Side-chain recognition between a minibinder and a phage connector protein

The target was a phage gp6-like head-tail connector protein from Phascolarctobacterium, and its partner an 83-residue minibinder. Every structure and binding effect described here was computed rather than measured.

Target sequence: MDIRNVIERVRIKITDENAYRFTDDDILLIINDAVRLIRNVFIDEMPEIMCEPKVTGELSSGENAITLPFLPVRYIDVRCKGRRLHLSSRHGIKDTEVKGEPEQFVPTGIGSIEVYPIPNTACKYEILAIKAAEELEIESSLPFPDDFCDEVIEYTATRLSLIDEFDQSAETQLISTINSNVANKLQRYAPKAHVVEGYY

Starting binder: GRRRSSRARRRAARIFFFFFALLRDRGYDVDDDDFDADDLDFDLDDDNYLRVDGLSLSLSDFRGNPAEFVSFFSSLAARSRRR

Predicted starting complex, target first:
């Protein structure tokens, strides 16, 4: 669904069809909050649909730092020479000077990782990761099927309708309701009327 | 054993229909009348490829190449009609 159509439906729901209370930019700001909320549910429940194209490259012997071309929020699969590496923290690496076949990776900064042990031969790497959210613009479309548009509209309309009354308790309850509805919809995405569920 | 395989198939099927719905809602020419989910062999591997009846699709390529997804669904629809 186009963002302009989402804004129109929000305006109907809050009785602001003539834009007396809120500009398109005011509404779009809250739509982007709703999209990030829904996106986080997708990352938790079905990360496969959120991944960027696989990042590939090669480390020379003695090199162990990789910089990604985007800002990652989640690493899904990191491999060296076809072997999956395990996520670790800097404190989980006992000896940062050891050379060998990499077994672990450590996020070390904005869009960077280090692999350990340090490669002692040329090492082809592959990284599957999820990119940080980008702000949608007025000309954009929602990044998911129309089945999830009701959650965007409900979140946005509720925040705008209760702007002076929207406290931490109301926010927590709204987020919980939206998260539950999105997760339930995602789980039921197979055809229901034509399929015996136990047969899959 | 078999129960875990059934969960993996259901997950792959949900991903398949998620992208199908996304293409339809963006106005691409896809038709769901041609699919019987019970007749399709779904699998999802670790490198983020969706596999259906021997055809493969990189899920990460959707934003850059939705036409490849349309072609994938069209190929499966043609094969389903022959059954």
């Amino acid at each position: 669904m186009d963002i302009r159509n989402v804004i129109e439906r929000v305006r109907i729901k809050i009785t602001d069809e003539n834009a007396y209370r809120f500009t398109d930019d005011d509404i779009l700001l809250i739509i982007n909050d709703a999209v990030r909320l829904i996106r986080n549910v997708f990352i938790d429940e079905m990360p496969e649909i959120m991944c960027e194209p696989k990042v590939t490259g090669e480390l020379s012997s003695g090199e162990n730092a990789i910089t990604l071309p985007f800002l990652p929020v989640r690493y899904i699969d990191v491999r060296c020479k076809g072997r999956r590496l395990h996520l670790s923290s800097r404190h989980g690496i006992k000896d940062t000077e050891v050379k060998g076949e990499p077994e672990q990776f450590v996020p070390t900064g904005i869009g960077s990782i280090e692999v350990y042990p340090i490669p002692n031969t040329a090492c082809k790497y592959e990284i599957l990761a999820i990119k940080a959210a980008e702000e949608l613009e007025i000309e954009s479309s929602l990044p998911f099927p129309d089945d999830f548009c009701d959650e965007v509209i409900e979140y946005t309309a509720t925040r705008l309708s209760l702007i002076d009354e929207f406290d931490q308790s109301a926010e927590t309850q709204l987020i919980s309701t939206i998260n539950s509805n999105v997760a339930n919809k995602l789980q039921r995405y197979a055809p229901k009327a034509h399929v015996v569920e136990g047969y899959y | 054993g078999r129960r875990r395989s059934s969960r993996a198939r259901r997950r792959a099927a949900r991903i398949f229909f998620f992208f199908f719905a996304l293409l339809r809602d963006r106005g691409y020419d896809v038709d769901d009348d041609d699919f019987d989910a019970d007749d399709l062999d779904f699998d999802l591997d670790d490198d983020n490829y969706l596999r259906v009846d021997g055809l493969s699709l990189s899920l990460s390529d959707f934003r850059g190449n939705p036409a490849e997804f349309v072609s994938f669904f069209s190929s499966l629809a043609a094969r389903s009609r022959r059954r």

The target's site combined a nonpolar patch (F42, M46, I49, F144, P145, L186 and Y189) with acidic residues such as E48, E52 and D146. The binder laid its first helix on the patch, while its strands and loops met E48, E52 and R79. Below, swapped residues are always the binder's and their contact partners the target's. Each variant was built on, and compared with, the best design so far, called the incumbent.

The first variant was A13S+R14V+F19Y+A37E. In the binder's first helix, R14 had hydrogen-bonded to target Q187 and lain against Y189, and F19 had touched I49; neither alanine had a steady partner. The variant ranked far worse and could not be placed reliably on the target. The swaps at positions 14 and 19 were the likelier causes.

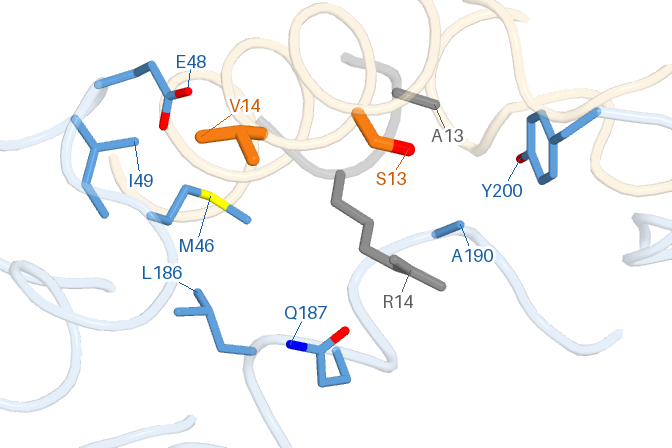
R14V and A13S overlaid on the earlier pose near target M46 and Q187, with old side chains gray, new ones orange and target residues blue. Each close-up shows one of several predicted models, with close polar atoms joined by dashes; some don't hold up in repeat predictions, and the text doesn't count them.

A13I+F17R changed a free alanine and a ring that had rested on target Y189 and P191. Predicted binding improved, making this the incumbent. I13 reached P191, while R17 stayed against Y189 and hydrogen-bonded to the backbone of Y189 and A190. Arginine offers both a nonpolar stem and donors for backbone carbonyls, though either swap could have supplied the gain.

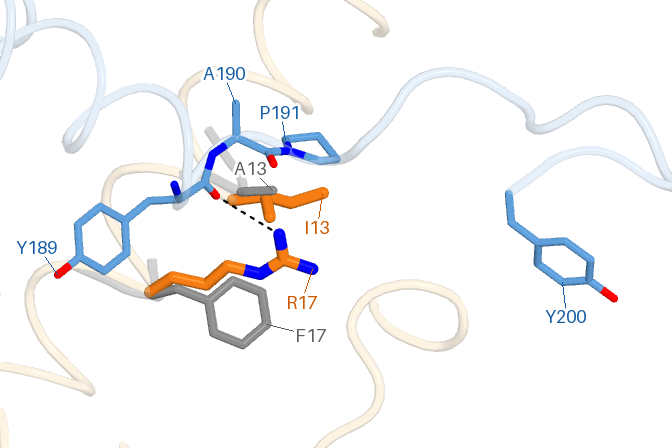
F17R and A13I beside target Y189, A190 and P191.

In F19Y+D46N+D47H+N48A, the helix's contact with target I49 was altered along with a loop and strand. Binder D46 had grazed R79, D47 had formed a salt bridge with K54, and N48 had bonded to the backbone of E48. The result scored far below the incumbent. No dependable pose emerged, perhaps because those polar links were removed.

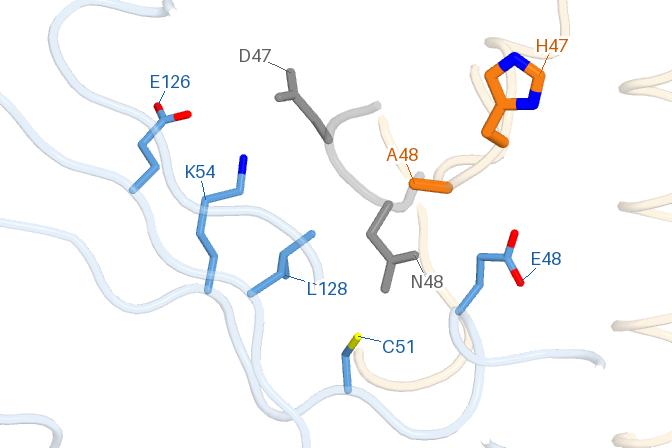
D47H and N48A overlaid on the earlier pose near target E48, K54 and L128.

N48H+F62Y replaced that strand asparagine, which also touched target L128, and a loop phenylalanine with no lasting contact. The calculation disfavored it. H48 kept L128 but lost the hydrogen bond to E48, a plausible cost when Y62 added no contact in return.

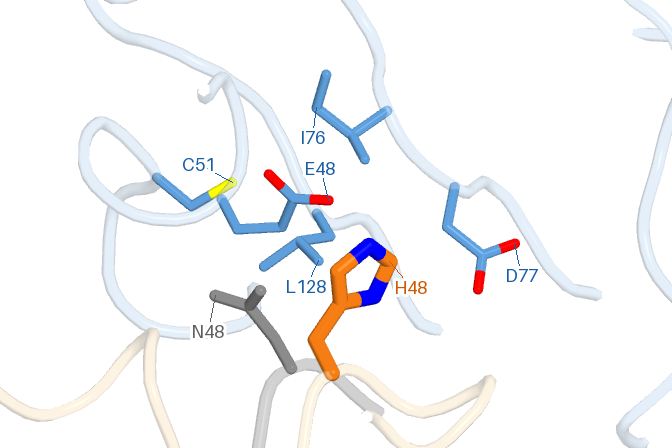
N48H among target E48, D77 and L128.

R14G+R17I+A21L+L44H exchanged arginines bonded to the target backbone at E45, Y189 and A190, an alanine against P145 and Y189, and a strand leucine against E48. Predicted binding fell sharply, and the pose became uncertain. Lost hydrogen bonds, crowding at position 21 or a helix loosened by glycine may have contributed.

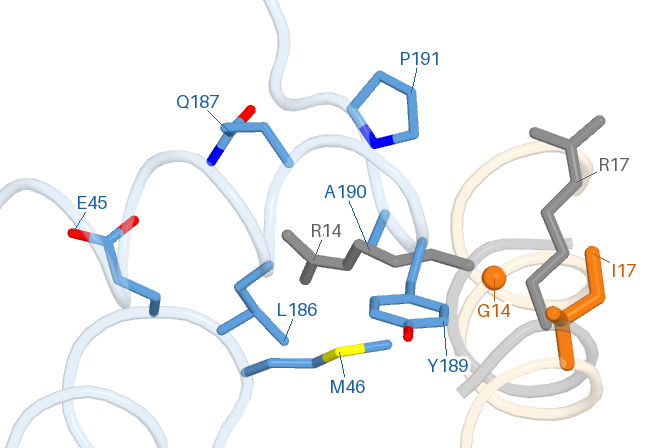
R14G and R17I near target E45, Y189 and A190.

F18Y+F19R+L59N+R63H reached the middle of the patch, where binder F18 sat among F42, I49, F148 and L186, and F19 also met I49. In a loop, L59 had touched E48 and R63 had paired with E52. This variant ranked far worse, with no trustworthy placement. Polar groups facing the nonpolar patch were a likely burden.

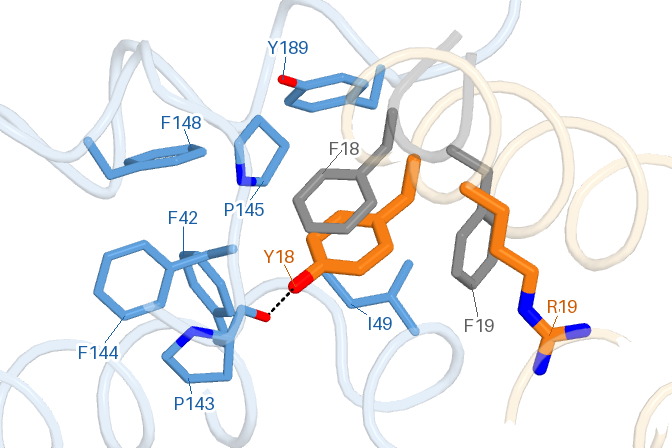
F18Y and F19R near target F42, I49 and P145.

F18Y+L59E+R63S revisited the same central ring and loop contacts while leaving F19 alone. It scored far below the incumbent. The binder shifted, Y18 lacked the contacts with target F148 and L186, and both loop residues disengaged. Burying a hydroxyl, or bringing negative charge toward E48 while surrendering a salt bridge, could explain the loss.

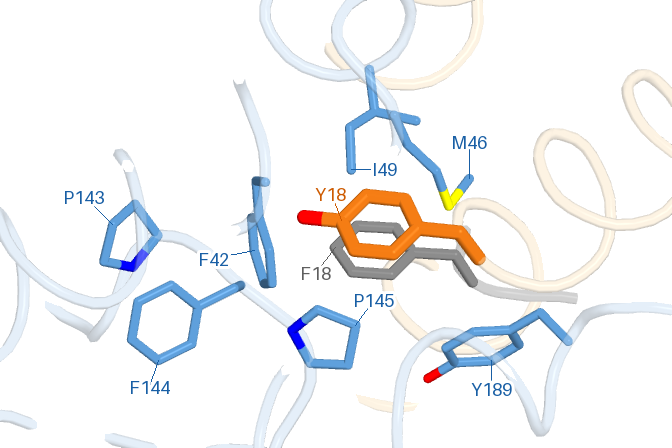
F18Y among target F42, I49, P145 and Y189.

Before I13Q+D25E, the isoleucine had leaned on target P191, and the aspartate had bonded to the backbone of D146 despite their like charges. Predicted binding was greatly reduced, leaving no reliable pose. Glutamine probably suited the proline less well, and glutamate retained the negative charge on a longer arm.

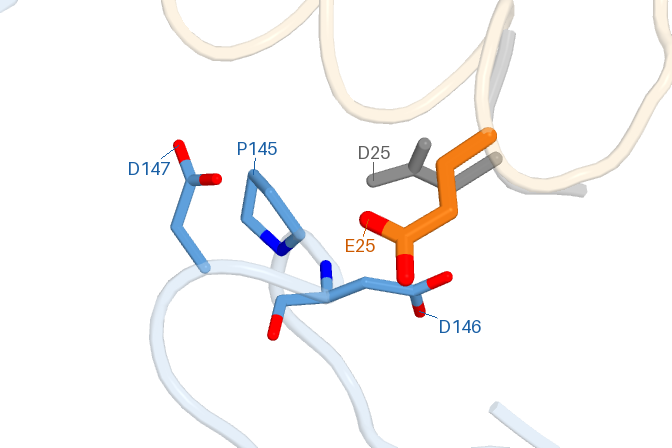
D25E overlaid on the earlier pose near target P145, D146 and D147.

R10V+L22M+L44F altered the helix's contacts with target P191, F144 and P145, and the strand's with E48. It was strongly disfavored. V10 kept P191 and M22 added P143, but F44 only brushed E48, and the binder moved, losing hydrogen bonds to the backbone of E48 and E52. That displacement may have outweighed any local gain.

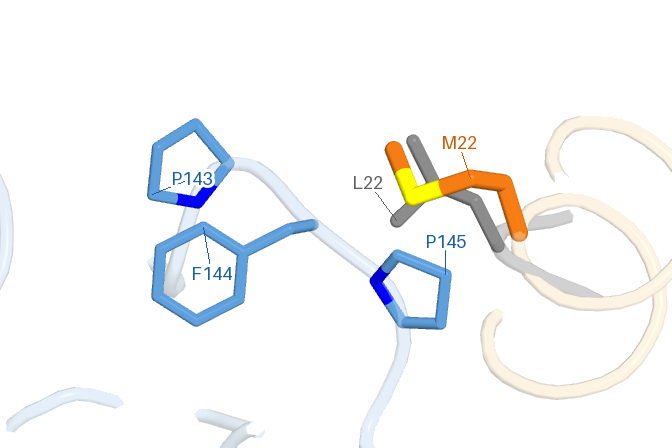
L22M beside target P143, F144 and P145.

R14L+R17Q+F18I+D25S ran along the helix, replacing the central ring and the side chains bonded to the target backbone at E45, Y189, A190 and D146. It ranked far worse. Without a credible pose, no single swap could be blamed, although isoleucine might have filled the ring's space poorly.

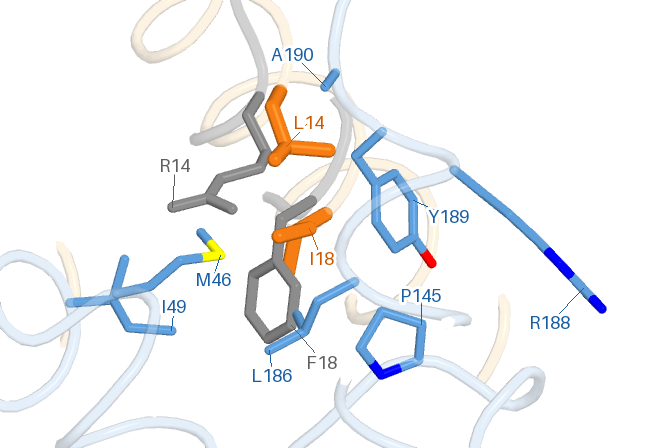
F18I and R14L overlaid on the earlier pose near target M46, I49 and Y189.

In I13V+A21F+L22S+D47L, the old helix residues had covered target P191, Y189, P145 and F144, and the loop aspartate had paired with K54. The swaps were predicted to diminish binding greatly. In a shifted pose, F21 lost P145, S22 lost F144 and L47 found no partner. Poorer packing and the missing salt bridge were both plausible causes.

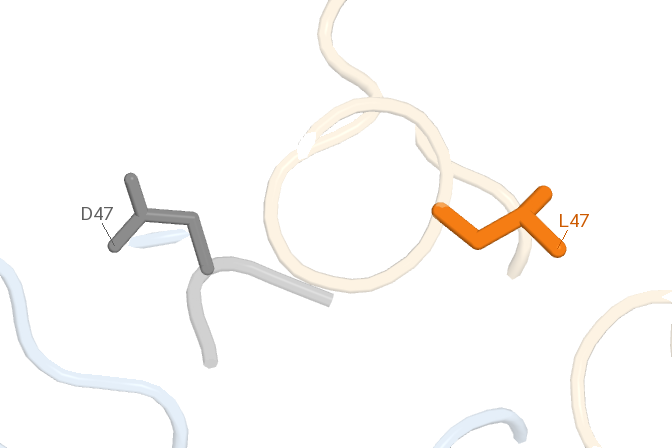
D47L with the old binder overlaid on the new pose and no target residue near enough to draw.

R26V+L59H+D61A replaced an arginine bonded to the backbone of target L142, the leucine against E48 and an unengaged loop aspartate. The variant scored far below the incumbent. H59 made backbone hydrogen bonds with I49 and P143, but V26 touched nothing steadily, and the displaced binder's F18 left F148 and L186. The new bonds apparently did not repay those losses.

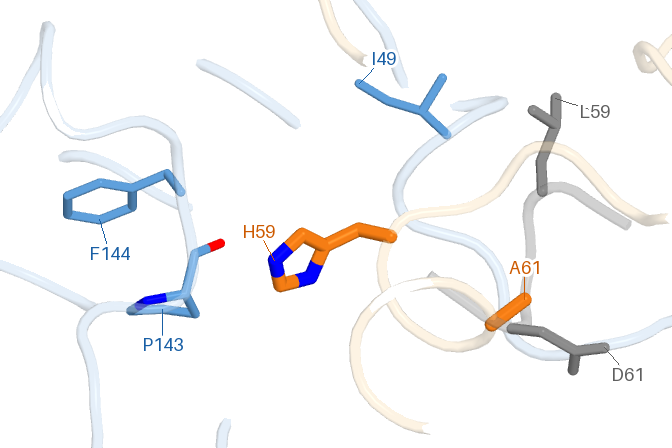
L59H and D61A near target I49, P143 and F144, with the old binder overlaid on the new pose.

R14M+R82A removed an arginine that had bonded to the backbone of target E45 while lying against M46, Y189 and A190, and another without steady contacts in the second helix. It ranked better and became the incumbent. M14 gave up the hydrogen bond, kept the packing and added Q187. The position seemed to need a long, flexible chain more than a charge, though R82A may have contributed.

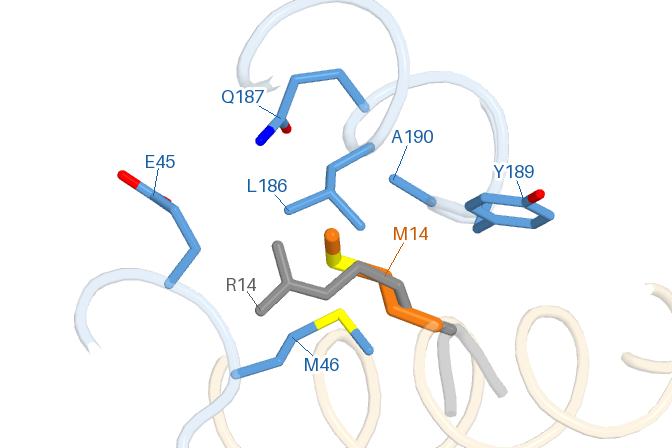
R14M among target M46, Q187, Y189 and A190.

I15L+N48H changed a helix isoleucine against target M46, E48 and I49, and the asparagine bonded to the E48 backbone. Predicted binding was reduced. L15 no longer reached I49, while H48 traded E48 for a hydrogen bond to D77. That new bond was seemingly too little to offset the lost contacts.

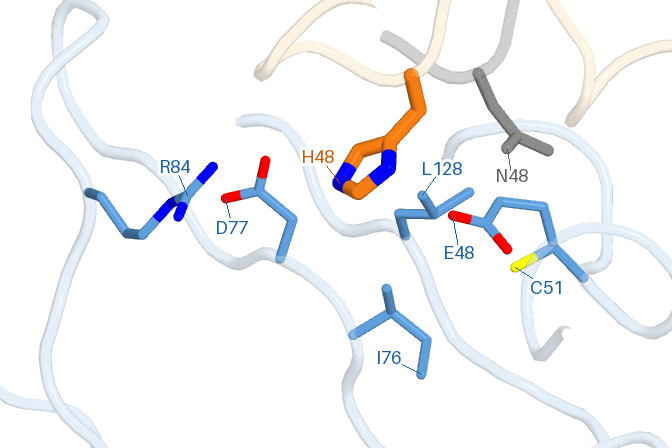
N48H near target E48, D77 and L128.

I15T+F18M+R26E+S60N involved residues packed on the nonpolar patch, an arginine skimming target L142 and P143, and a loop serine bonded to the E52 backbone. The calculation strongly disfavored it. T15 made only faint contact, M18 lost F144 and L186 while gaining Y189, E26 had no partner, and N60 lacked the serine's bond. Thinner nonpolar packing probably played a part.

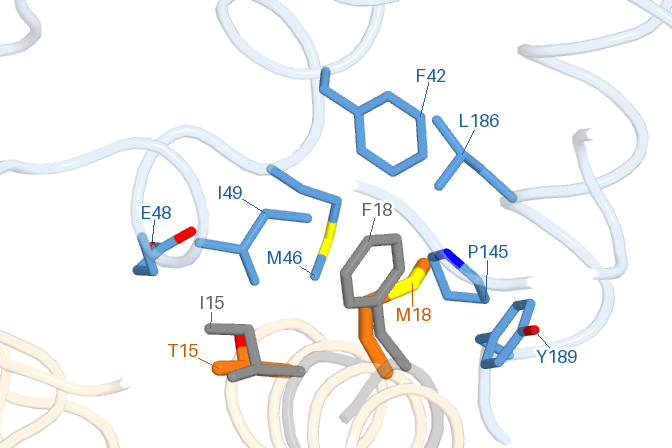
F18M and I15T near target F42, M46 and I49.

F18W+N48K swapped the central ring and the asparagine against target E48, C51 and L128. The variant ranked worse. W18 gained M50 and Y189 but lost M46, F148 and L186, suggesting that the larger ring sat differently. K48 formed a salt bridge with E126, perhaps offset by repulsion from target K54 and R79.

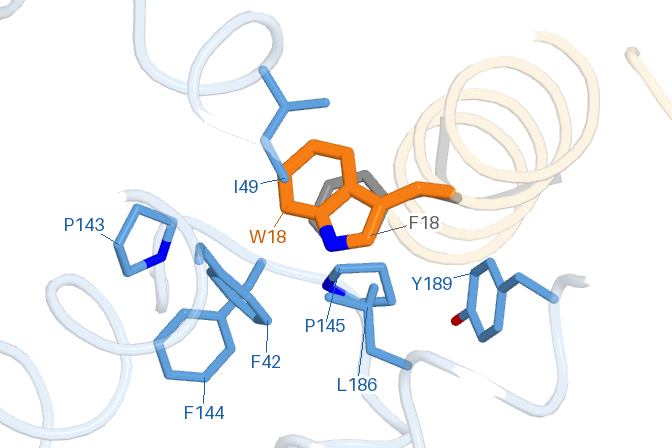
F18W among target F42, I49, F144 and Y189.

D25S+R26K+G64N changed the aspartate beside target D146, the arginine grazing L142 and P143, and a loop glycine without a partner. It scored above the incumbent and replaced it. S25 kept the bond to the D146 backbone without the like charge, K26 bonded to S141 and the L142 backbone, and N64 just reached P53. Relief of repulsion plausibly helped, although D25S had not rescued an earlier combination.

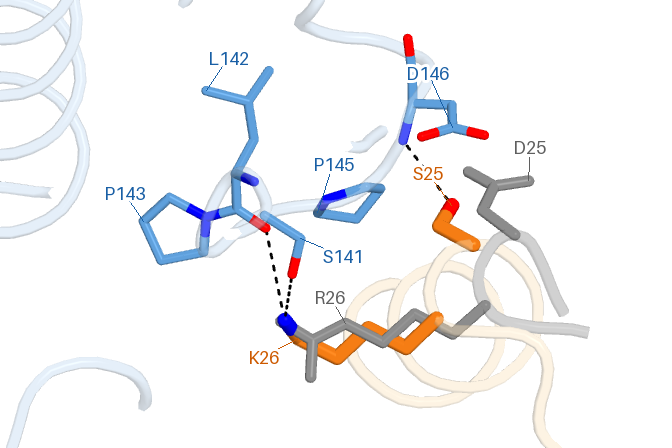
D25S and R26K beside target S141, L142 and D146.

In L22Y+N48H+F62Y+F69V, the leucine had rested on target F144 and P145 and the asparagine had bonded to the E48 backbone; neither phenylalanine had steady contacts. The combination was predicted to boost binding and was kept. Y22 extended to P143, H48 bonded to D77 and touched L128, and Y62 lay against I49 and bonded to its backbone. V69, in the second helix, had no steady partner. Because N48H+F62Y had ranked worse earlier, the pair's value probably depended on the surrounding swaps.

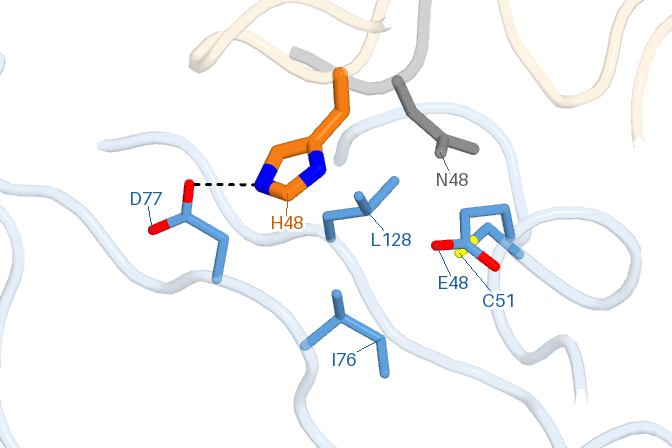
N48H beside target I76, D77 and L128.

This design was the best overall, ranking far better than the start, with a confidently predicted interface. It carried A13I+R14M+F17R+L22Y+D25S+R26K+N48H+F62Y+G64N+F69V+R82A.

Final binder: GRRRSSRARRRAIMIFRFFFAYLRSKGYDVDDDDFDADDLDFDLDDDHYLRVDGLSLSLSDYRNNPAEVVSFFSSLAARSRAR

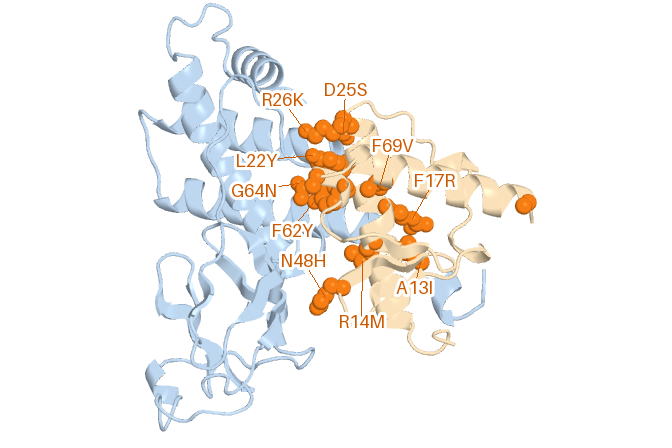
The final complex, with the target pale blue, the binder pale orange and side chains changed from the start as orange spheres.

For this target, the predictions favored a nonpolar helix face centered on binder F18, supported by I13, M14, I15, F19, a small A21 and an aromatic Y22. Around it they favored side chains able to hydrogen-bond to the target backbone: R17, an uncharged S25, K26, Y62 and R63, which also paired with target E52. Binder H48 was favored only in combination. The calculations argued against replacing F18 or F19, putting polar residues at positions 15 or 59, placing acids near target E48 or D146, and giving up the loop salt bridges. Since swaps always came in groups, these preferences remained inferences about individual positions.